# An antibody interface on metallothionein, edit by edit

A phenylalanine, the second of an adjacent pair, sits in a loop of the target, metallothionein. The site around it mixes loops and strands, with a valine, an arginine and several glutamates. The binder is an antibody Fv, made of a heavy and a light variable domain.

Target sequence: MEVQLKSEITCPNCGHKKVEEMPTESCQFFYECENCKEVIRPNEGDCCVYCSFGSVKCPSIQKKESCC

Starting design: VH: QVQLVQSGAEVKKPGASVKVSCKASGYTFTDYFINWMRQAPGQGLEWMGWIDPERGNTKYADKFQGRVTFTLDTSISTAYMELSRLRSDDTAVYYCARLENSYLYLDYWGQGTLVTVSS VL: DVVMTQSPLSLPVTLGQPASISCRSSQSLTYSMGNTFLHWYLQKPGQSPQLLIYKVSSRASGVPDRFSGSGSGTDFTLKISRVEAEDVGVYYCMQAVGDKPTFGQGTKLEIK

The predicted pose of the binder on its target:
Amino acid sequence: MEVQLKSEITCPNCGHKKVEEMPTESCQFFYECENCKEVIRPNEGDCCVYCSFGSVKCPSIQKKESCC
Amino acid sequence: QVQLVQSGAEVKKPGASVKVSCKASGYTFTDYFINWMRQAPGQGLEWMGWIDPERGNTKYADKFQGRVTFTLDTSISTAYMELSRLRSDDTAVYYCARLENSYLYLDYWGQGTLVTVSS
Amino acid sequence: DVVMTQSPLSLPVTLGQPASISCRSSQSLTYSMGNTFLHWYLQKPGQSPQLLIYKVSSRASGVPDRFSGSGSGTDFTLKISRVEAEDVGVYYCMQAVGDKPTFGQGTKLEIK
């Protein structure tokens, strides 16, 4: 199964949506919303912002690997 | 006045472990991540990882995964870094630092702890 | 990992003269609207590092205006308009957003 690299992230603070290309060699724990400028973090139990707020899971979870 | 005070210098033999403490004061300990860095003699700064004192979750640099453990004692506002299976190239000054929440810079640093691993 | 590369690694400067330090990243640090968590620290001799510049160009509290930062994408610069004796130390750039933070190798500034 092909790993999807694009994810639409939704800011939990302001609702702003943006399609991002996710990193493949790392996890993204901190993300700055371009609209409200808040630095967001994953929900408790998630290791990256895309697993919490993205349209698809981060690449390492898609590959059935552990949280980065 | 925010302060991070680290434990004293350590001398260890290869194969041993070391545990460095970082006691925070002057702020609400659980509000800020603690980062750990090290600096070998004459070398640059190297990030080792962070711990969230609120939730207890951690992130470790790949180089240290499996050898380093961060822990907390929130009752005394203290973070700990334990590095195991020490080797001579682990000789360094180890720093804790507080991560500022809005801009993600390291605003307050401990004084550093020299760990010497003699082979 | 994002690799941060500083140049020069050693920077002898005459008092009162300008100095410039380059920091390059292995990947673009600009995600969107230009907000880039690229920071500069100064480690004076015998001391812990201290914040100098945050988010590319913003001076930390108490930092003199002779220090300035600039850059975008992969290419960042710290400038000192007139070097003073108290500026001696090792300067580090650090990236802090997205992935795990990484430091440049450091630039040792000395008065010649």

Every structure and binding outcome here is computed, and none is measured. Numbering runs sequentially along each chain rather than following an antibody scheme. Each variant is built on the best design so far, called the template, and is compared with it.

## Light CDR-L1 and CDR-L3, heavy CDR-H1 and CDR-H3

The first variant changes light Y to N at position 31; relative to the template, predicted binding deteriorates. This CDR-L1 edit trades an aromatic ring for a small amide. Neither the starting design nor the variant can be placed reliably on the target, so contacts cannot explain the result.

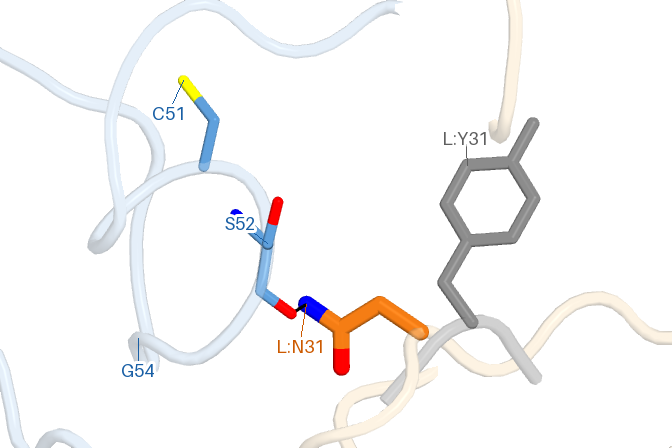
Light Y to N at position 31 near target C51, S52 and G54, with the old binder laid onto the new pose, the old side chain gray, the new one orange and target residues blue. The close-ups each come from a single predicted structure, whose polar contacts are dashed; some don't hold up in repeat predictions, and the text doesn't count them.

Heavy L to H at position 104 takes predicted binding down. A greasy CDR-H3 side chain becomes a more polar ring, but the pose remains uncertain, so no particular contact can be blamed.

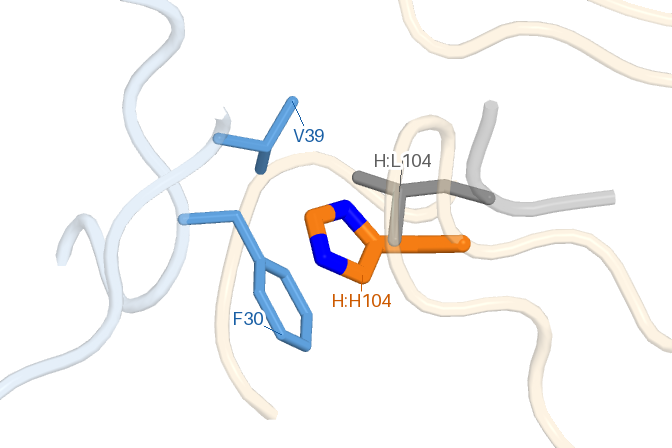
Heavy L to H at position 104, with target F30 and V39.

Combining light F to N at position 37 with light D to Y at position 99 is unfavorable for modelled binding. CDR-L1 loses a ring, while CDR-L3 swaps a charge for one. There is still no dependable pose, and the two effects cannot be separated.

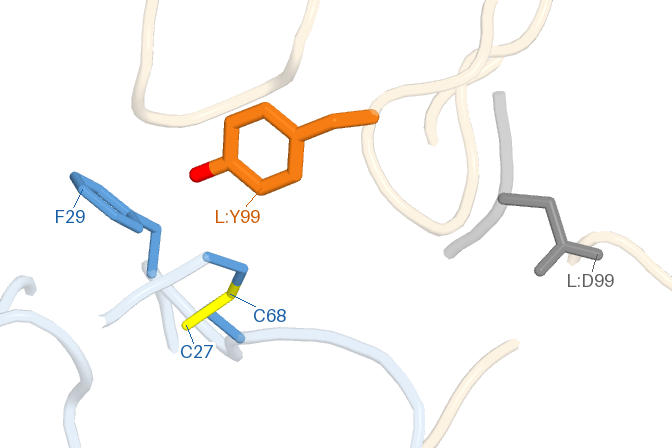
Light D to Y at position 99 near target C27, F29 and C68, with the old binder laid onto the new pose.

Versus the template, heavy F to Y at position 33 together with light D to Y at position 99 is predicted to bind worse. The heavy edit adds a hydroxyl to a CDR-H1 ring. Placement is again unresolved, and although light Y99 appears in both paired variants, neither isolates it.

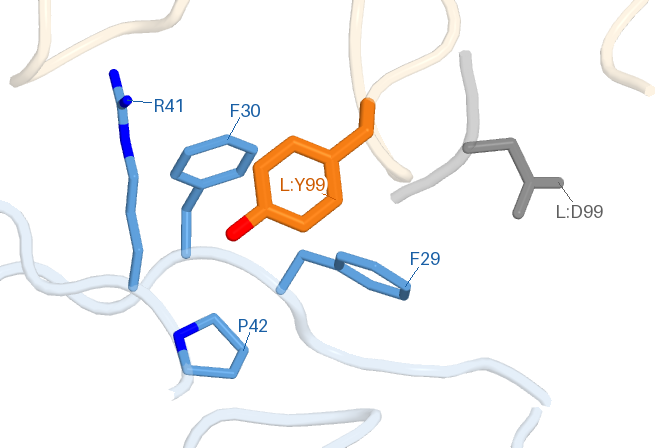
Light D to Y at position 99 near target F29, F30, R41 and P42, with the old binder overlaid on the new pose.

Think of heavy L to G at position 104 plus light F to L at position 37 as a downgrade to predicted binding. Both edits remove nonpolar bulk, and glycine may also loosen CDR-H3. Without a settled pose, these remain guesses from chemistry.

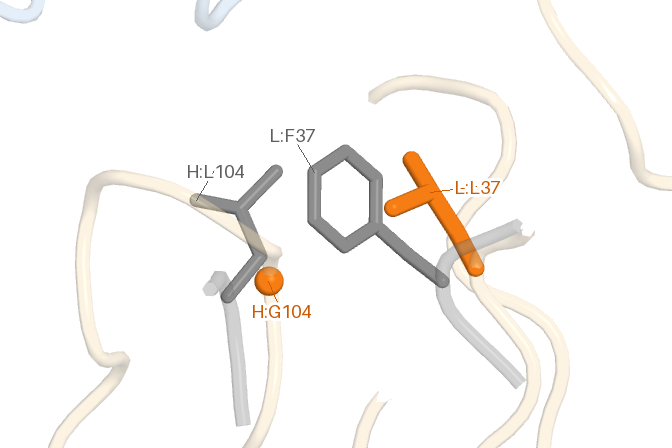
Heavy L to G at position 104 and light F to L at position 37, with the old binder laid onto the new pose and no target residue close enough to draw.

Next comes light F to L at position 37 alone; computed binding deteriorates. Leucine is still hydrophobic, so the size or flatness of the ring may matter, though there are no reliable contacts to confirm this. The starting design remains the template.

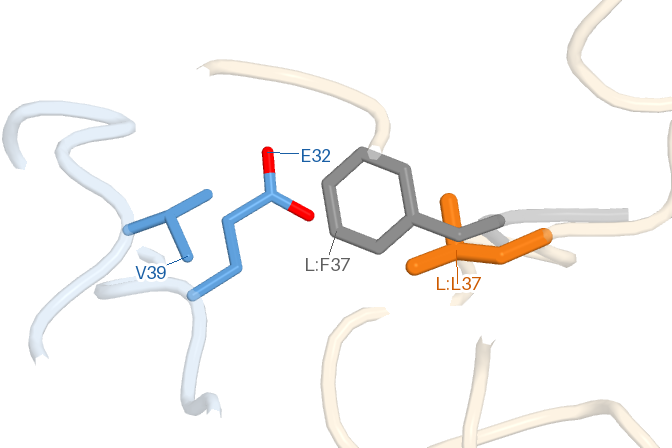
Light F to L at position 37, with target E32 and V39.

## The middle of heavy CDR-H3

Heavy N to L at position 101 sends predicted binding far up. The complex now has a well-defined pose, in which heavy L101 only grazes target F30, V39 and R41. Such slight contact does not account for so large a gain. Leucine may suit these partly nonpolar surroundings better than an amide does, or it may favor a useful loop shape. This variant becomes the template.

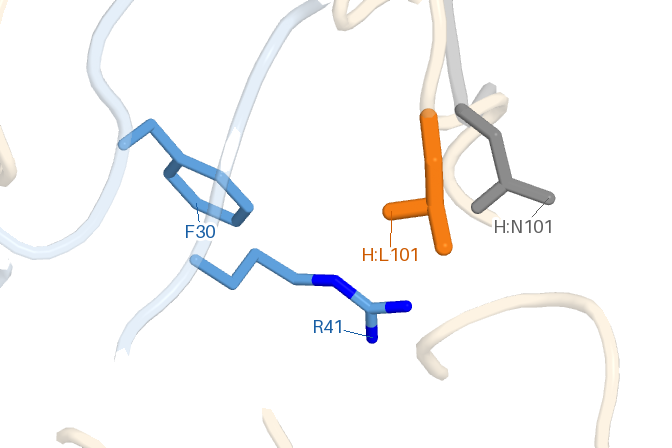
Heavy N to L at position 101, with target F30 and R41.

Heavy S to T at position 102 is unfavorable for predicted binding. Both side chains merely brush target V39, so the contacts offer no explanation. Threonine branches next to the backbone, which might strain the loop. Serine stays.

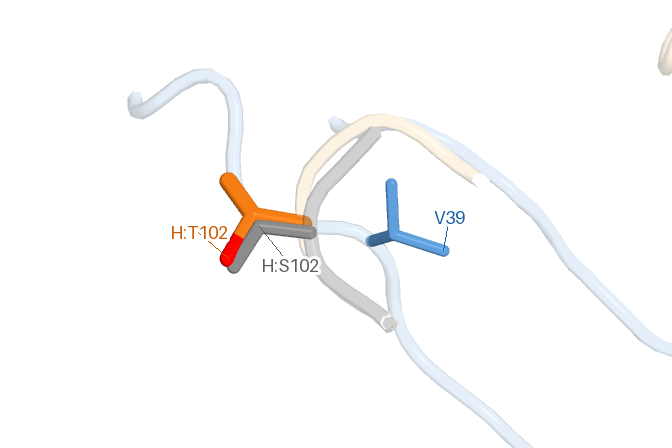
Heavy S to T at position 102, with target V39.

## Light CDR-L1 and CDR-L3 at the glutamates and the aromatic loop

Versus the template, light M to F at position 33 is expected to bind about equally well. The CDR-L1 methionine rests against target Y31 and E32, whereas phenylalanine lies against target E20, Y31 and E34. One patch of packing seems to replace another of similar worth, and the template keeps methionine.

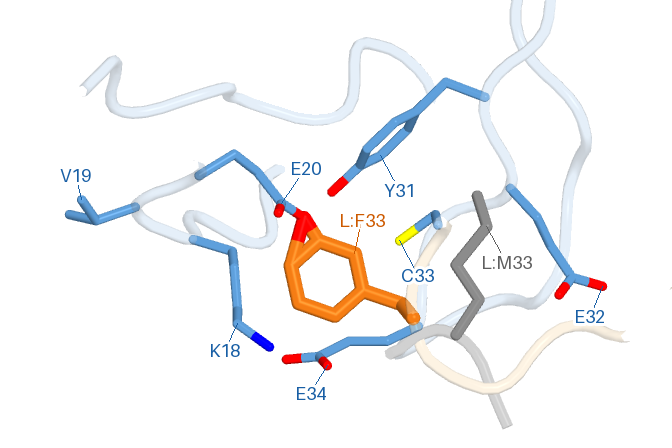
Light M to F at position 33, with target residues including E20, Y31, E32 and E34.

Think of light G to S at position 34 plus light A to V at position 96 as an upgrade to predicted binding. Neither original residue keeps a lasting contact with the target. Light S34 in CDR-L1 now skims target E32, E34 and K37, and light V96 in CDR-L3 presses against target F30.

Nearby, the backbone of light V97 gains a hydrogen bond to target Q28, and light G98 pairs backbone to backbone with target F30. A better-seated CDR-L3 is a plausible reason for the gain, but neither edit can be credited separately. Both are carried forward.

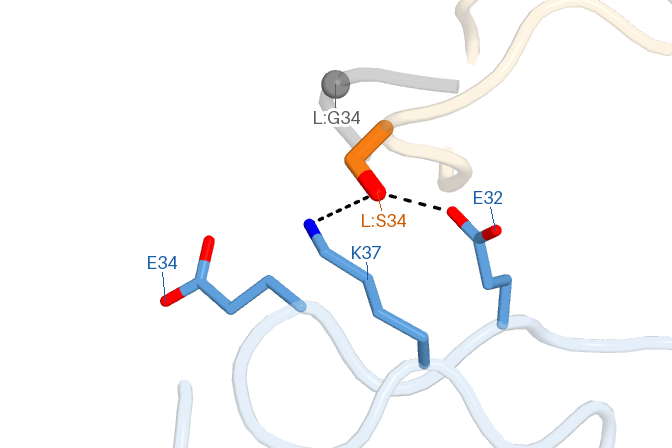
Light G to S at position 34, with target E32, E34 and K37.

The next variant changes light P to F at position 101; relative to the template, modelled binding improves. Proline has no persistent target contact, while the new CDR-L3 ring reaches target F30. Light V96 gives up its packing there, and light N35 loses its hydrogen bond and packing with target E32. Burying one aromatic ring against another apparently outweighs these losses. Light F101 joins the template.

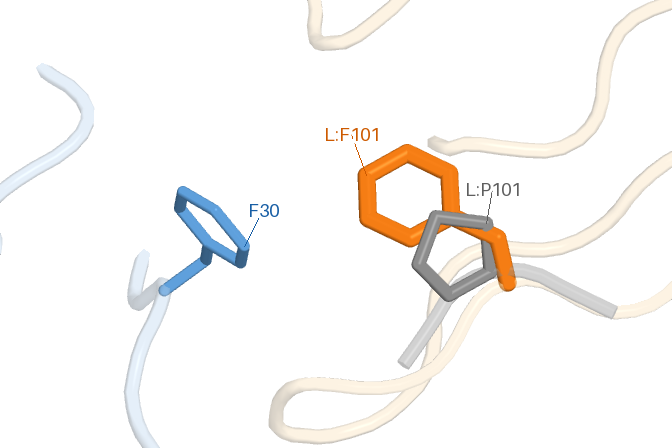
Light P to F at position 101, with target F30.

## Around target F29 and F30

Heavy W to M at position 50 takes predicted binding far down. Both residues lie against target F29 and F30 from CDR-H2. The variant even gains salt bridges from heavy D52 and E54 to target R41, and a hydrogen bond from heavy R55 to that arginine's backbone. The contacts alone therefore do not explain the drop. A broad, rigid indole may cover the phenylalanines in a way that a thin, flexible methionine cannot.

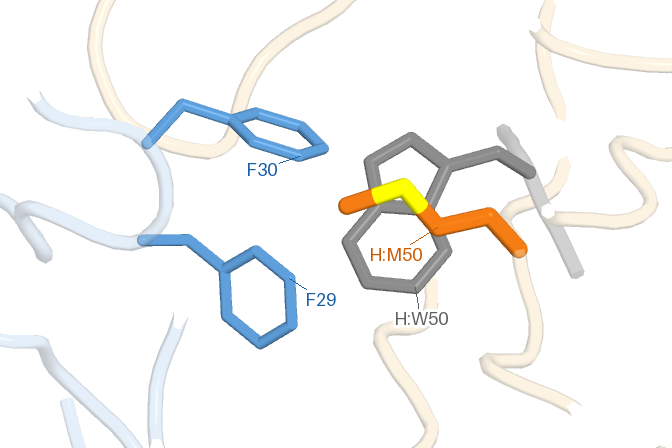
Heavy W to M at position 50, with target F29 and F30.

Light D to L at position 99 is strongly unfavorable for computed binding. In the template, this CDR-L3 aspartate rests on target F29 and makes a backbone-to-backbone hydrogen bond with target C27. With leucine, the complex no longer has a reliable pose. Leucine offers the same backbone groups, so the aspartate side chain may help indirectly, through its polarity or its effect on loop shape.

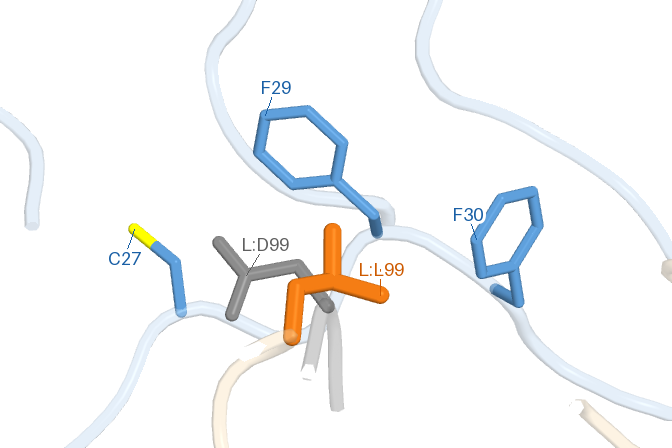
Light D to L at position 99, with target C27, F29 and F30.

Versus the template, heavy F to W at position 33 is predicted to bind far worse. The larger CDR-H1 ring still meets target F29 and F30 and also reaches target R41. That arginine gains a salt bridge with heavy D52 but comes close to the like charge of heavy R55.

Light V96 regains target F30, while packing is lost between heavy W50 and target F30, heavy R55 and target E44, and light F37 and target E32. The extra bulk probably disturbs the fit of the surrounding interface, and the template keeps phenylalanine.

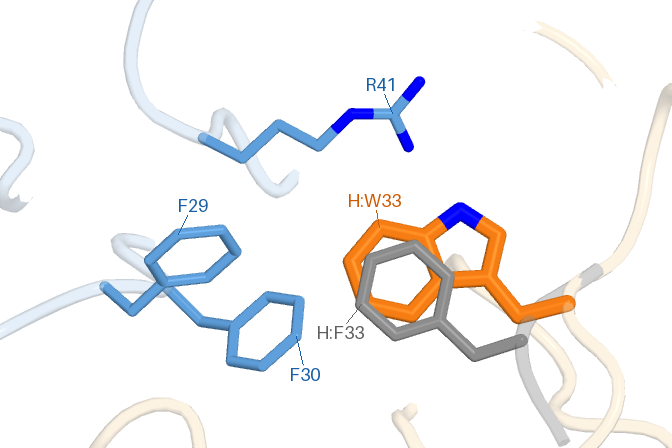
Heavy F to W at position 33, with target F29, F30 and R41.

## The strands carrying target E32 and V39

Think of light L to P at position 29 plus light F to L at position 37 as a downgrade to modelled binding. Light position 29 has no lasting target contact either way. Light F37 lies across target E32 and V39, and leucine holds neither, although light T36 gains a hydrogen bond to target E32. Lost packing would agree with the earlier result for light L37 alone, but proline could also distort CDR-L1. Neither edit is kept.

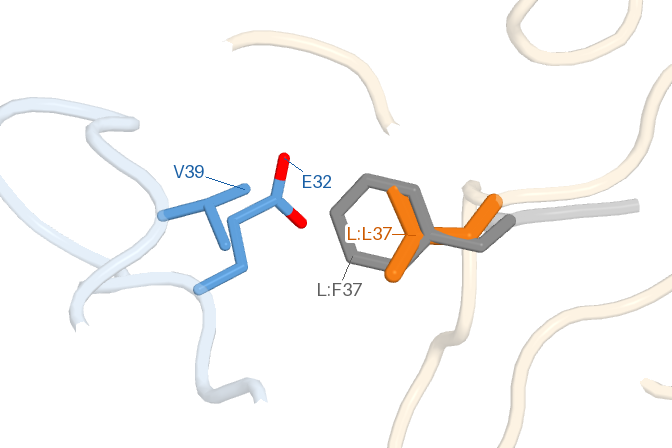
Light F to L at position 37, with target E32 and V39.

With heavy L to V at position 104, predicted binding deteriorates. Valine still meets target F30 and V39, as leucine does. However, heavy W50 loses its packing with target F30, light F37 loses target E32, and the backbone bond between light G98 and target F30 disappears.

In exchange, heavy D52 forms a salt bridge with target R41, and light N35 rests against target E32 and hydrogen-bonds to its backbone. Leucine's reach may set the spacing of the interface. A need for its shape and nonpolar character would also fit the earlier histidine and glycine variants.

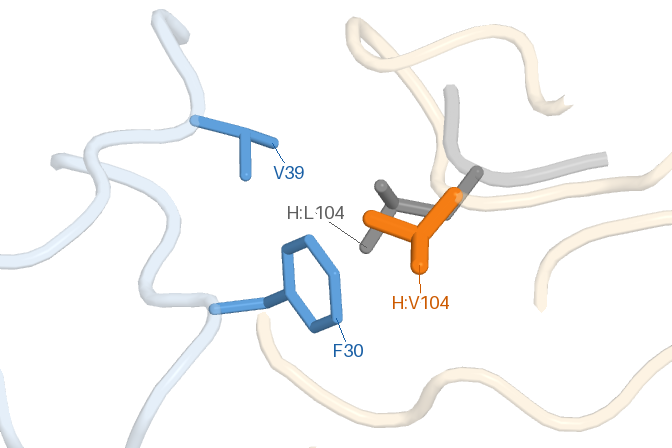
Heavy L to V at position 104, with target F30 and V39.

## The whole interface

The best design carries heavy N to L at position 101, light G to S at position 34, light A to V at position 96 and light P to F at position 101. It has a confidently modelled interface and is predicted to bind far better than the start.

Best design: VH: QVQLVQSGAEVKKPGASVKVSCKASGYTFTDYFINWMRQAPGQGLEWMGWIDPERGNTKYADKFQGRVTFTLDTSISTAYMELSRLRSDDTAVYYCARLELSYLYLDYWGQGTLVTVSS VL: DVVMTQSPLSLPVTLGQPASISCRSSQSLTYSMSNTFLHWYLQKPGQSPQLLIYKVSSRASGVPDRFSGSGSGTDFTLKISRVEAEDVGVYYCMQVVGDKFTFGQGTKLEIK

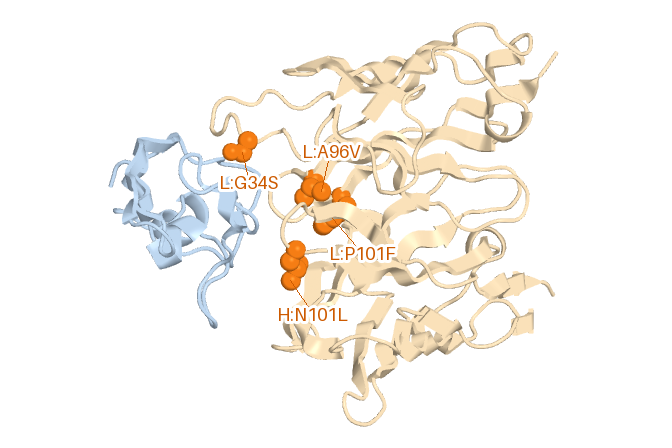
The whole final complex, with the target pale blue, the binder pale orange and the side chains that differ from the start as orange spheres.

The predictions favor a fitted hydrophobic enclosure around target F30. Heavy F33 and W50 cover both target F29 and F30, and heavy L99, heavy L104 and light F101 add further packing against the latter. Heavy L104 and the ring of light F37 cover target V39. Leucine is strongly preferred to asparagine at heavy position 101, despite little direct contact, and light S34 and V96 are supported as a pair.

Around this core, the models favor a CDR-L3 that pairs backbones with the target, light G98 with target F30 and light D99 with target C27. Light K55 forms a salt bridge with target E32, and light Y31 rests on target E21. Heavy R55 bonds to the backbone of target P42 and lies against target E44.

The predictions argue against smaller side chains at heavy positions 50 and 104 or light position 37, a larger ring at heavy position 33, and a hydrophobic replacement for light D99. They also caution against chasing salt bridges to target R41, since every variant that gains one is predicted to bind worse. Above all, they favor rings and leucines sized to fit the target's phenylalanine pair.